Side-chain replacements in a nanobody against a Perkinsus BAG domain

The target is a BAG domain-containing protein from Perkinsus.

Target sequence: MSALSQETCGALEELDRQLADIEAEVRQVEGELDSGCLTPERAQHVLAQVEARLDKLQFRGIDEIETGNLHSGKETAKYARKELVRRAEQLSQKIESIFRHLHAAA

Starting nanobody, numbered sequentially rather than by an antibody scheme: EVQLVESGGGLVQPGGSLRLSCAASDYTISISSMGWYRQAPGKGREFVAAITRRGTTNYADSVKGRFTISRDNSKNTVYLQMNSLRAEDTAVYYCAALGSPSSDGFYWGQGTQVTVSS

Here is the predicted structure of the unmutated complex.
């Protein structure tokens, strides 16, 4: 694997870890809301911070990964980036859904 | 069809200011994060600024303190106020919106040219 391909794989793995951490935090907030262990006000605060981190990931992380110049692993990297984009958007929609629920319950 | 239309670019002297606008159609900006990118000749597209639907902002280090992103949901428009402009800010500026099914996940505008020159 070329040095460029190794850098790209490492960057994708780091973004995957960051996205997985955000996904897990959203699941934890959902569980704590469902169990009554987290107030709506605290949940809104936590989710705003999570949304900002996801936004940074979407605008600065995933889009910055260059796959077009890869010699080896190009299709795997392209697929991995596309899946990160899809997961990030799905998570963004989920966060907005939780916000709407919290607002409507008020 | 989603369209993002940038305006407000032009020629300005170093130290000057410009305000870019991005008007969206067939797209409701109040439910998404919006951003600005720029591309100088011979370079790749570079992140400039983003704003979440809740109003939290994020800036590239090179523009922090000089540029301000804002949104007006009633006009379905995003703004980039650019102050203290430098020659290195010369680029085509693109508005970006999340939620596209495309491979990069963004809807893109066609861009507006900003030229900083004495």

All structures and outcomes here are computed predictions, not laboratory measurements.

The first step is S103D+F106R, in the binder's CDR3. S103 grazes target R81 and V85, and F106 rests against target F59. With these replacements, predicted affinity falls. The model cannot place the variant reliably, perhaps because arginine is a poor substitute for a ring beside phenylalanine. The starting design remains the current lead.

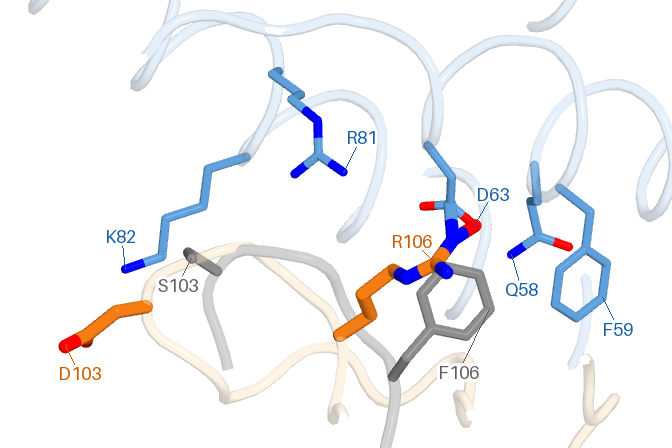
S103D+F106R near target F59, D63 and R81, with old side chains gray, new ones orange and target residues blue. Only one of the repeated predictions is pictured each time, with dashes for its possible hydrogen bonds; the text follows the consensus of the predictions, so the two can differ.

Next comes G35L+T52A. G35, in CDR1, lightly touches target F59, and T52, in CDR2, leans on target D55. The pair seems to diminish predicted affinity greatly and is dropped. No dependable binding mode emerges. Leucine may crowd the target's F59, while alanine offers its D55 no polar partner.

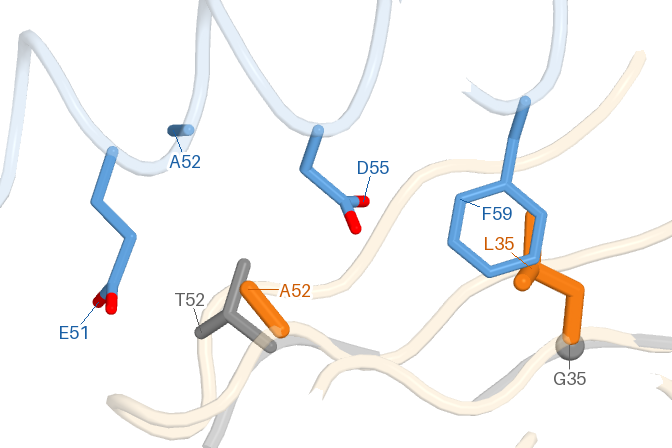
G35L+T52A overlaid near target D55 and F59.

In R53F+D104Y, the CDR2 arginine starts with salt bridges to target E51 and E96 and a hydrogen bond to target S92. D104, in CDR3, sits near the like-charged target D63. The change appears to compromise predicted binding severely and is discarded. The placement becomes uncertain; losing the salt bridges probably outweighs any relief from repulsion.

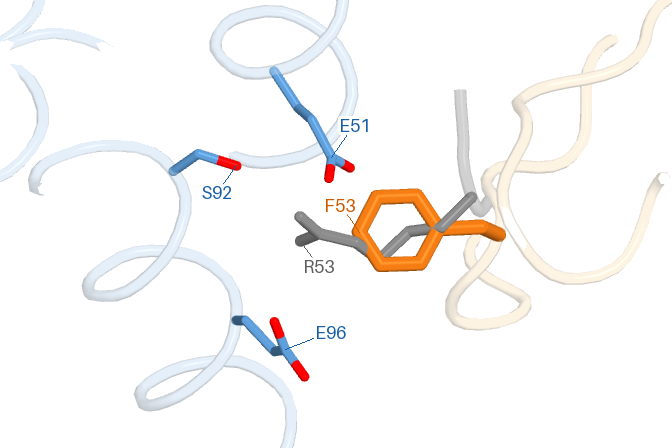
R53F near target E51, S92 and E96.

S33T+Y59N alters a CDR1 serine that hydrogen-bonds to target D55 and touches target F59, and a CDR2 tyrosine that brushes target R60. Modelled affinity falls sharply, so the lead stands. No reliable complex is found. Threonine keeps the hydroxyl, but its extra methyl may not fit; the tyrosine could also matter more than its contacts suggest.

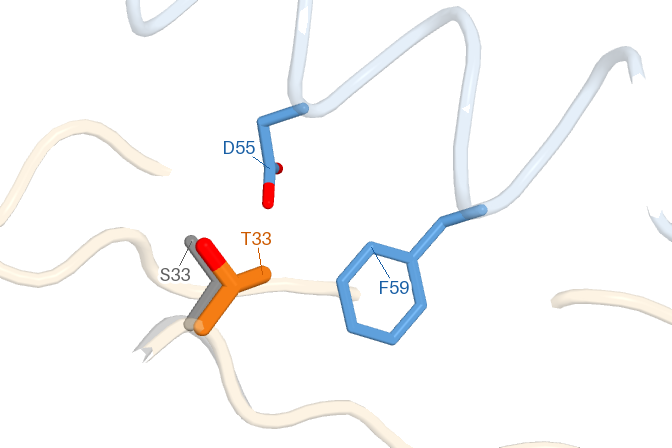
S33T overlaid near target D55 and F59.

N58L+S103P replaces two peripheral binder residues: N58 skims target K56 and R60, and S103 skims target R81 and V85. The pair seems to enhance predicted affinity and becomes the current lead. Binder L58 now lies against target K56, plausibly because leucine suits the hydrocarbon stem of lysine. Binder P103 still makes only light contacts, now including target K82, but may stiffen CDR3. Either could be responsible.

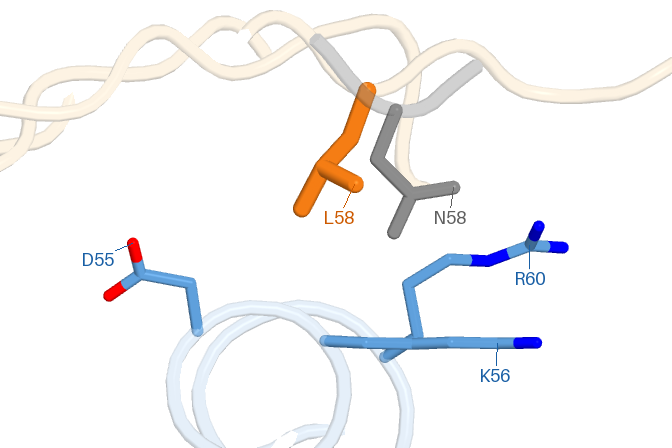
N58L near target D55, K56 and R60.

Consider R54K+G105R. In CDR2, R54 forms salt bridges with target E51 and E96 and lies against target F99; in CDR3, G105 grazes target V85. Computed binding appears badly compromised, and neither replacement is kept. The model finds no convincing arrangement. Lysine keeps the charge but may lack the reach to span two glutamates, and the added arginine may crowd the loop.

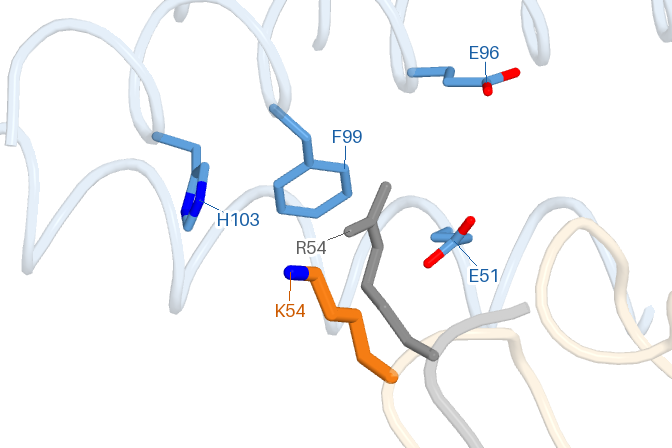
R54K near target E51, E96 and F99.

M34Y+T52F puts rings where binder M34 just reaches target F59 and binder T52 meets target D55. Predicted affinity falls, and the lead is unchanged. The nanobody binds differently, with its F52 against target E96 and F99 and its Y34 making no lasting contact. The original arrangement may lack room for a ring beside the target's D55.

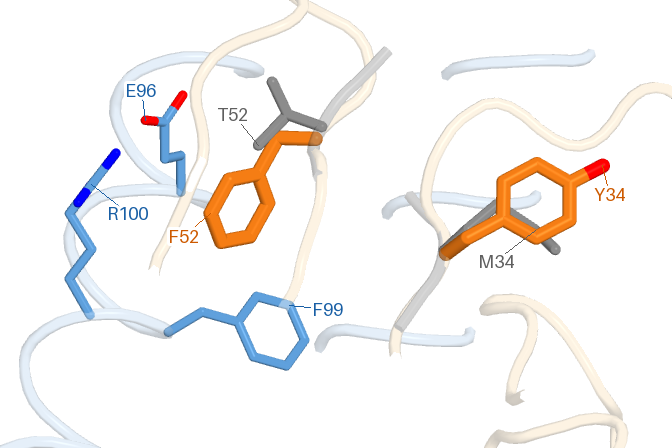
M34Y+T52F near target E96, F99 and R100, with the earlier binder overlaid.

In S33W+F106M, both original residues touch target F59; S33 also hydrogen-bonds to target D55, and F106 reaches target D63. The pair seems to leave predicted affinity about intact and is not adopted. The nanobody relocates: its W33 contacts target C9, L12, E13, T76 and A80, hydrogen-bonding to E13, and its M106 meets target S72. A similar outcome on another surface does not show that the original site tolerates these residues.

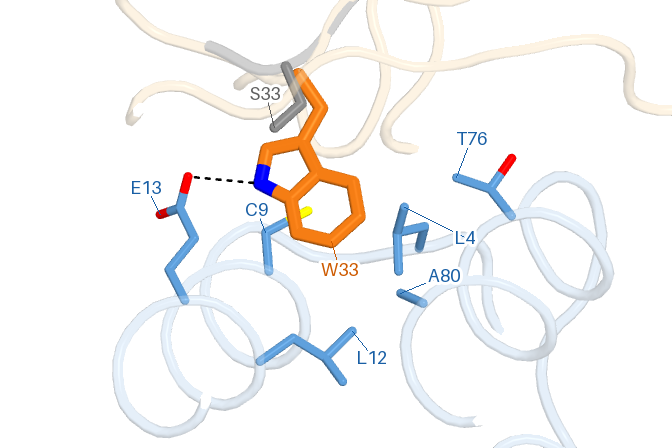
S33W near target C9, L12, E13, T76 and A80, with the earlier binder overlaid.

T52M+F106Y revisits binder T52, against target D55, and binder F106, against target F59 and D63. It appears to compromise predicted binding heavily and is set aside. The complex is poorly defined. Methionine may be too long and nonpolar beside the aspartate, or tyrosine's hydroxyl may have nowhere to go.

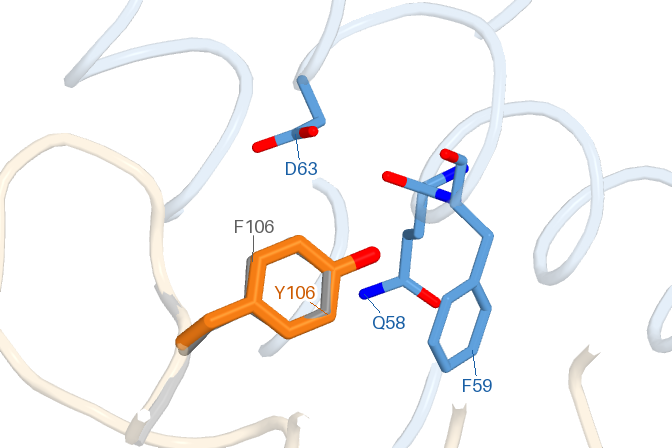
F106Y overlaid near target Q58, F59 and D63.

R54F+F106M replaces the arginine bridging target E51 and E96, along with the ring beside target F59. Expected affinity drops steeply, and the lead stays. No trustworthy placement results. Phenylalanine could suit target F99, but it cannot pair with the glutamates, a likely cost on top of removing the CDR3 ring.

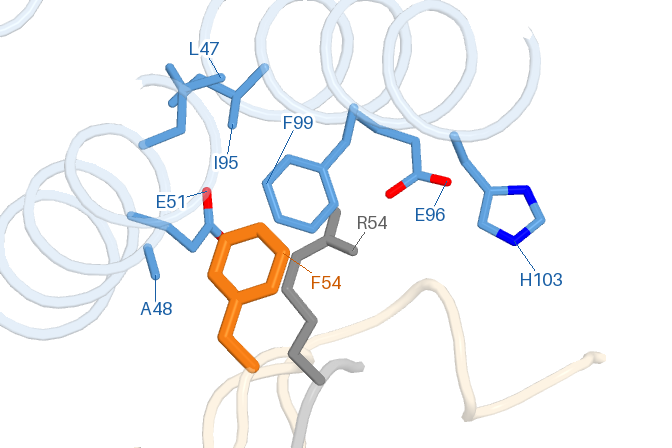
R54F near target E51, E96 and F99.

In G35Y+R53L, the glycine borders target F59 and the arginine forms a salt bridge with target E96. The pair seems to diminish modelled affinity greatly and is not kept. The binding mode is unresolved. Plausibly, the variant both fills space that the target's F59 needs and removes a useful charge.

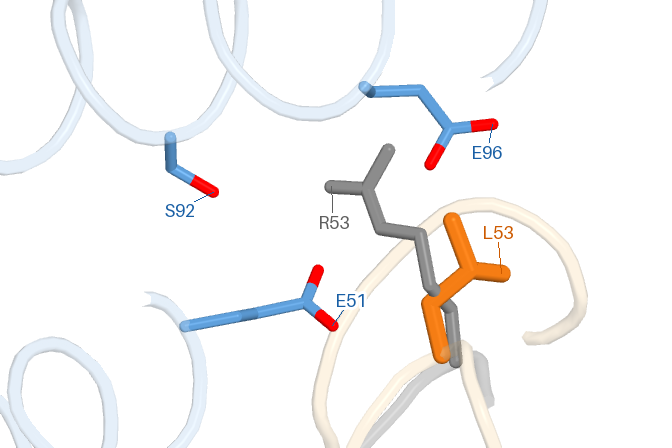
R53L overlaid near target E51, S92 and E96.

Now take I29V+T52N. I29, in CDR1, has no consistent target contact, while T52 rests on target D55. Predicted binding appears to improve, and this becomes the current lead. Binder N52 hydrogen-bonds to target D55, while V29 stays clear of the target. Binder S100 gains a hydrogen bond to target Q93, although binder R53 approaches the like-charged target R100. A compact amide donating to a carboxylate is a likely explanation, but it is not tested alone.

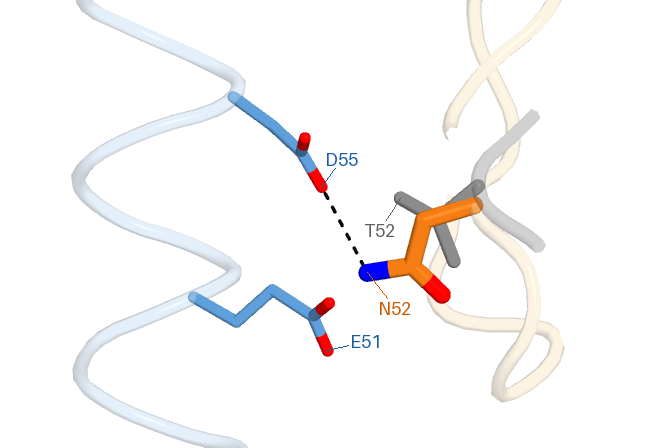
T52N near target E51 and D55.

R54Y+S102H alters the arginine that meets target E51, E96 and F99, and a CDR3 serine with a backbone hydrogen bond to target E89. Predicted affinity falls sharply, so both replacements are dropped. Binder Y54 touches target A48, E51 and F99 but forms no salt bridges, and H102 loses contact. Binder R53 gains a bridge to target E51, apparently too little compensation. Nonpolar contact may not substitute for charge here.

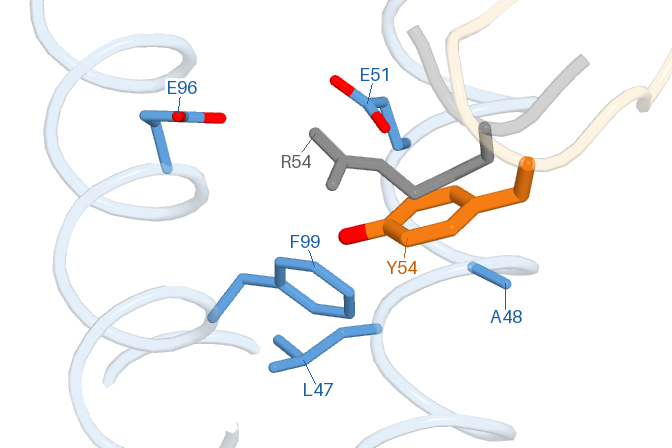
R54Y near target A48, E51, E96 and F99.

In L58E+S100A, the leucine lies along target K56 and the serine hydrogen-bonds to target Q93. The pair seems to diminish computed affinity greatly, leaving the lead in place. Binder E58 makes a salt bridge with target R60, but A100 loses contact, as does the hydrogen bond from binder S102 to target E89. An exposed salt bridge competes with water and may not repay these losses.

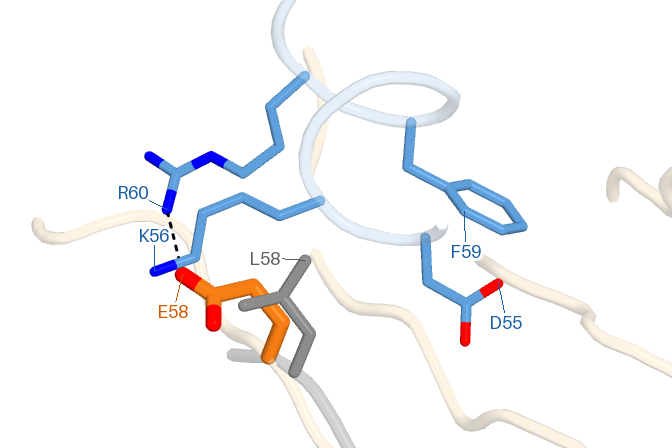
L58E near target K56, F59 and R60.

T28D+M34L changes two CDR1 residues: T28 makes no regular target contact, and M34 only grazes target F59. It appears to boost predicted binding and becomes the current lead. The new residues' own contacts are unchanged and do not explain the gain, which may be indirect. Binder N52 nestles against target D55, and binder R53 hydrogen-bonds to target S92 and leaves target R100, while binder S33 and S100 each lose a hydrogen bond.

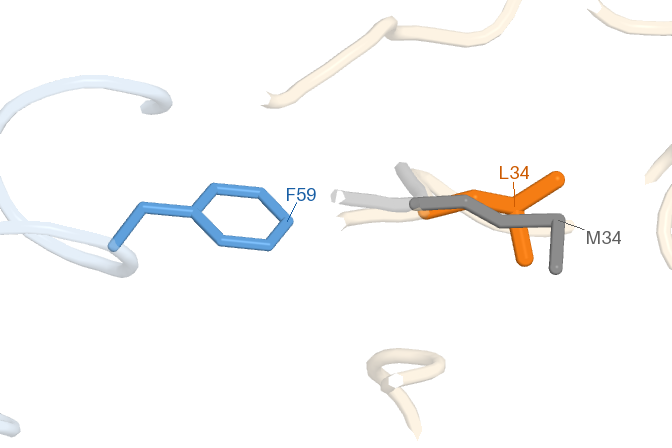
M34L near target F59.

P103M+F106I replaces the proline skimming target R81, K82 and V85 and the phenylalanine against target F59 and D63. Modelled affinity falls steeply, and the variant is discarded. The nanobody shifts: its M103 makes a backbone hydrogen bond with target R81, its I106 moves to target E64 and E66, and its R45 loses a salt bridge to target D63. The ring, the proline or both probably help hold CDR3 in register.

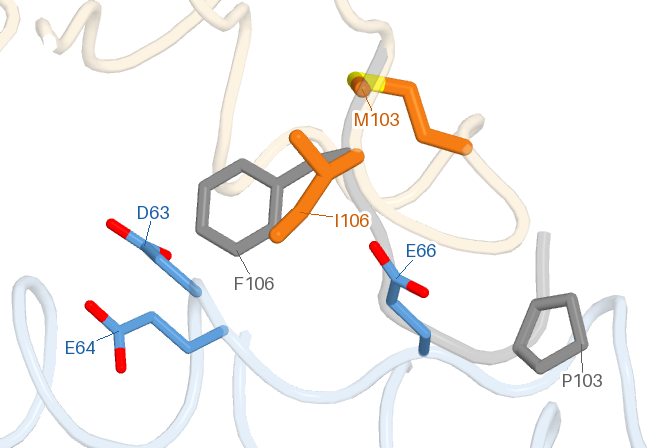
P103M+F106I near target D63, E64 and E66, with the earlier binder overlaid.

S33Y+A50G alters two small binder residues that both contact target F59. It seems to diminish predicted affinity greatly and is not retained. The model settles on no clear complex. Tyrosine may intrude on the space for the target's ring, while glycine removes a supporting methyl.

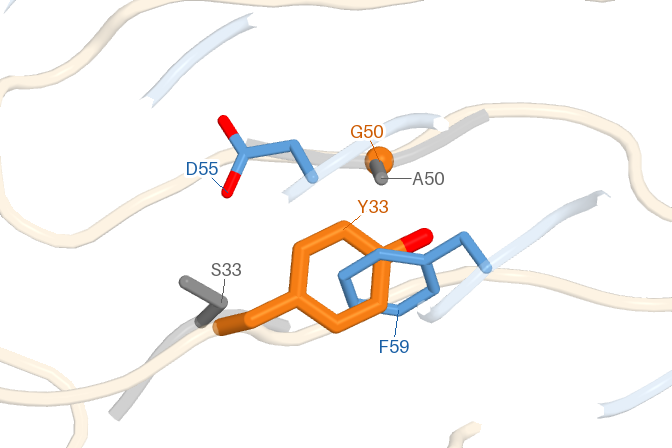
S33Y+A50G overlaid near target D55 and F59.

G35K+R54K changes the glycine beside target F59 and the arginine engaging target E51, E96 and F99. Predicted binding appears severely compromised, and the lead holds. No reliable placement is found. A charge next to the target's F59 is probably costly, and lysine may again be an inadequate stand-in for arginine.

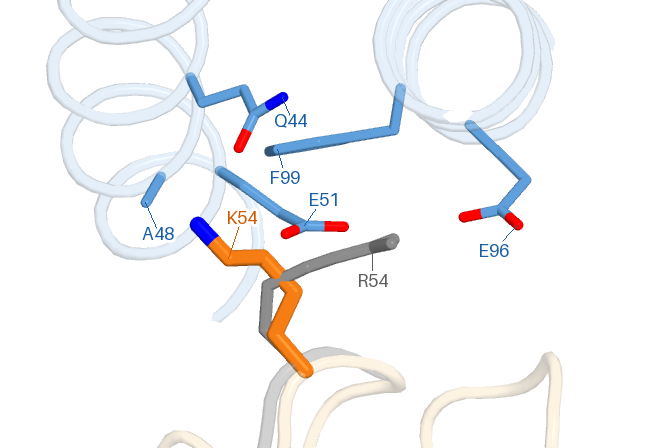
R54K overlaid near target E51, E96 and F99.

The best design overall carries T28D+I29V+M34L+T52N+N58L+S103P. It is predicted to bind far better than the start, with a confidently modelled interface.

Final sequence: EVQLVESGGGLVQPGGSLRLSCAASDYDVSISSLGWYRQAPGKGREFVAAINRRGTTLYADSVKGRFTISRDNSKNTVYLQMNSLRAEDTAVYYCAALGSPSPDGFYWGQGTQVTVSS

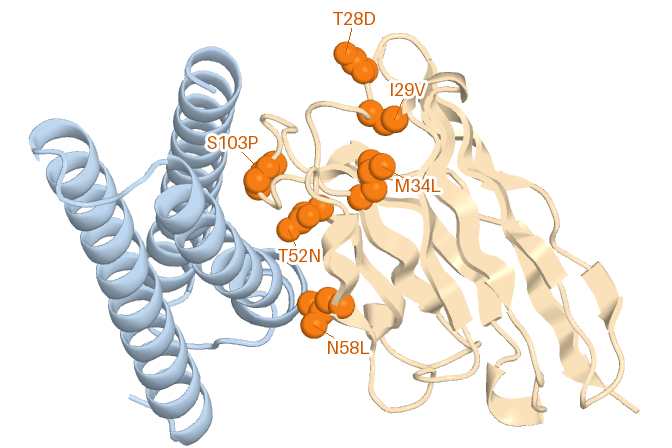
The final complex, with the target pale blue, the binder pale orange and side chains differing from the start as orange spheres.

The predictions favor a binder that cradles target F59 with the aromatic Y37, F47 and F106, the aliphatic L98, and the small S33 and A50, leaving glycine at binder position 35. They also favor arginines at binder positions 53 and 54, facing target E51 and E96. Around these anchors, the preferred design offers a compact hydrogen-bond donor, N52, to target D55, a nonpolar L58 to the stems of target K56 and R60, and the framework R45 to target D63.

The predictions argue against enlarging binder positions 33 and 35, putting bulky nonpolar residues at 52, giving up F106, or replacing either CDR2 arginine, even with lysine at 54. Because every step pairs two replacements, these preferences are inferences from recurring patterns and modelled contacts.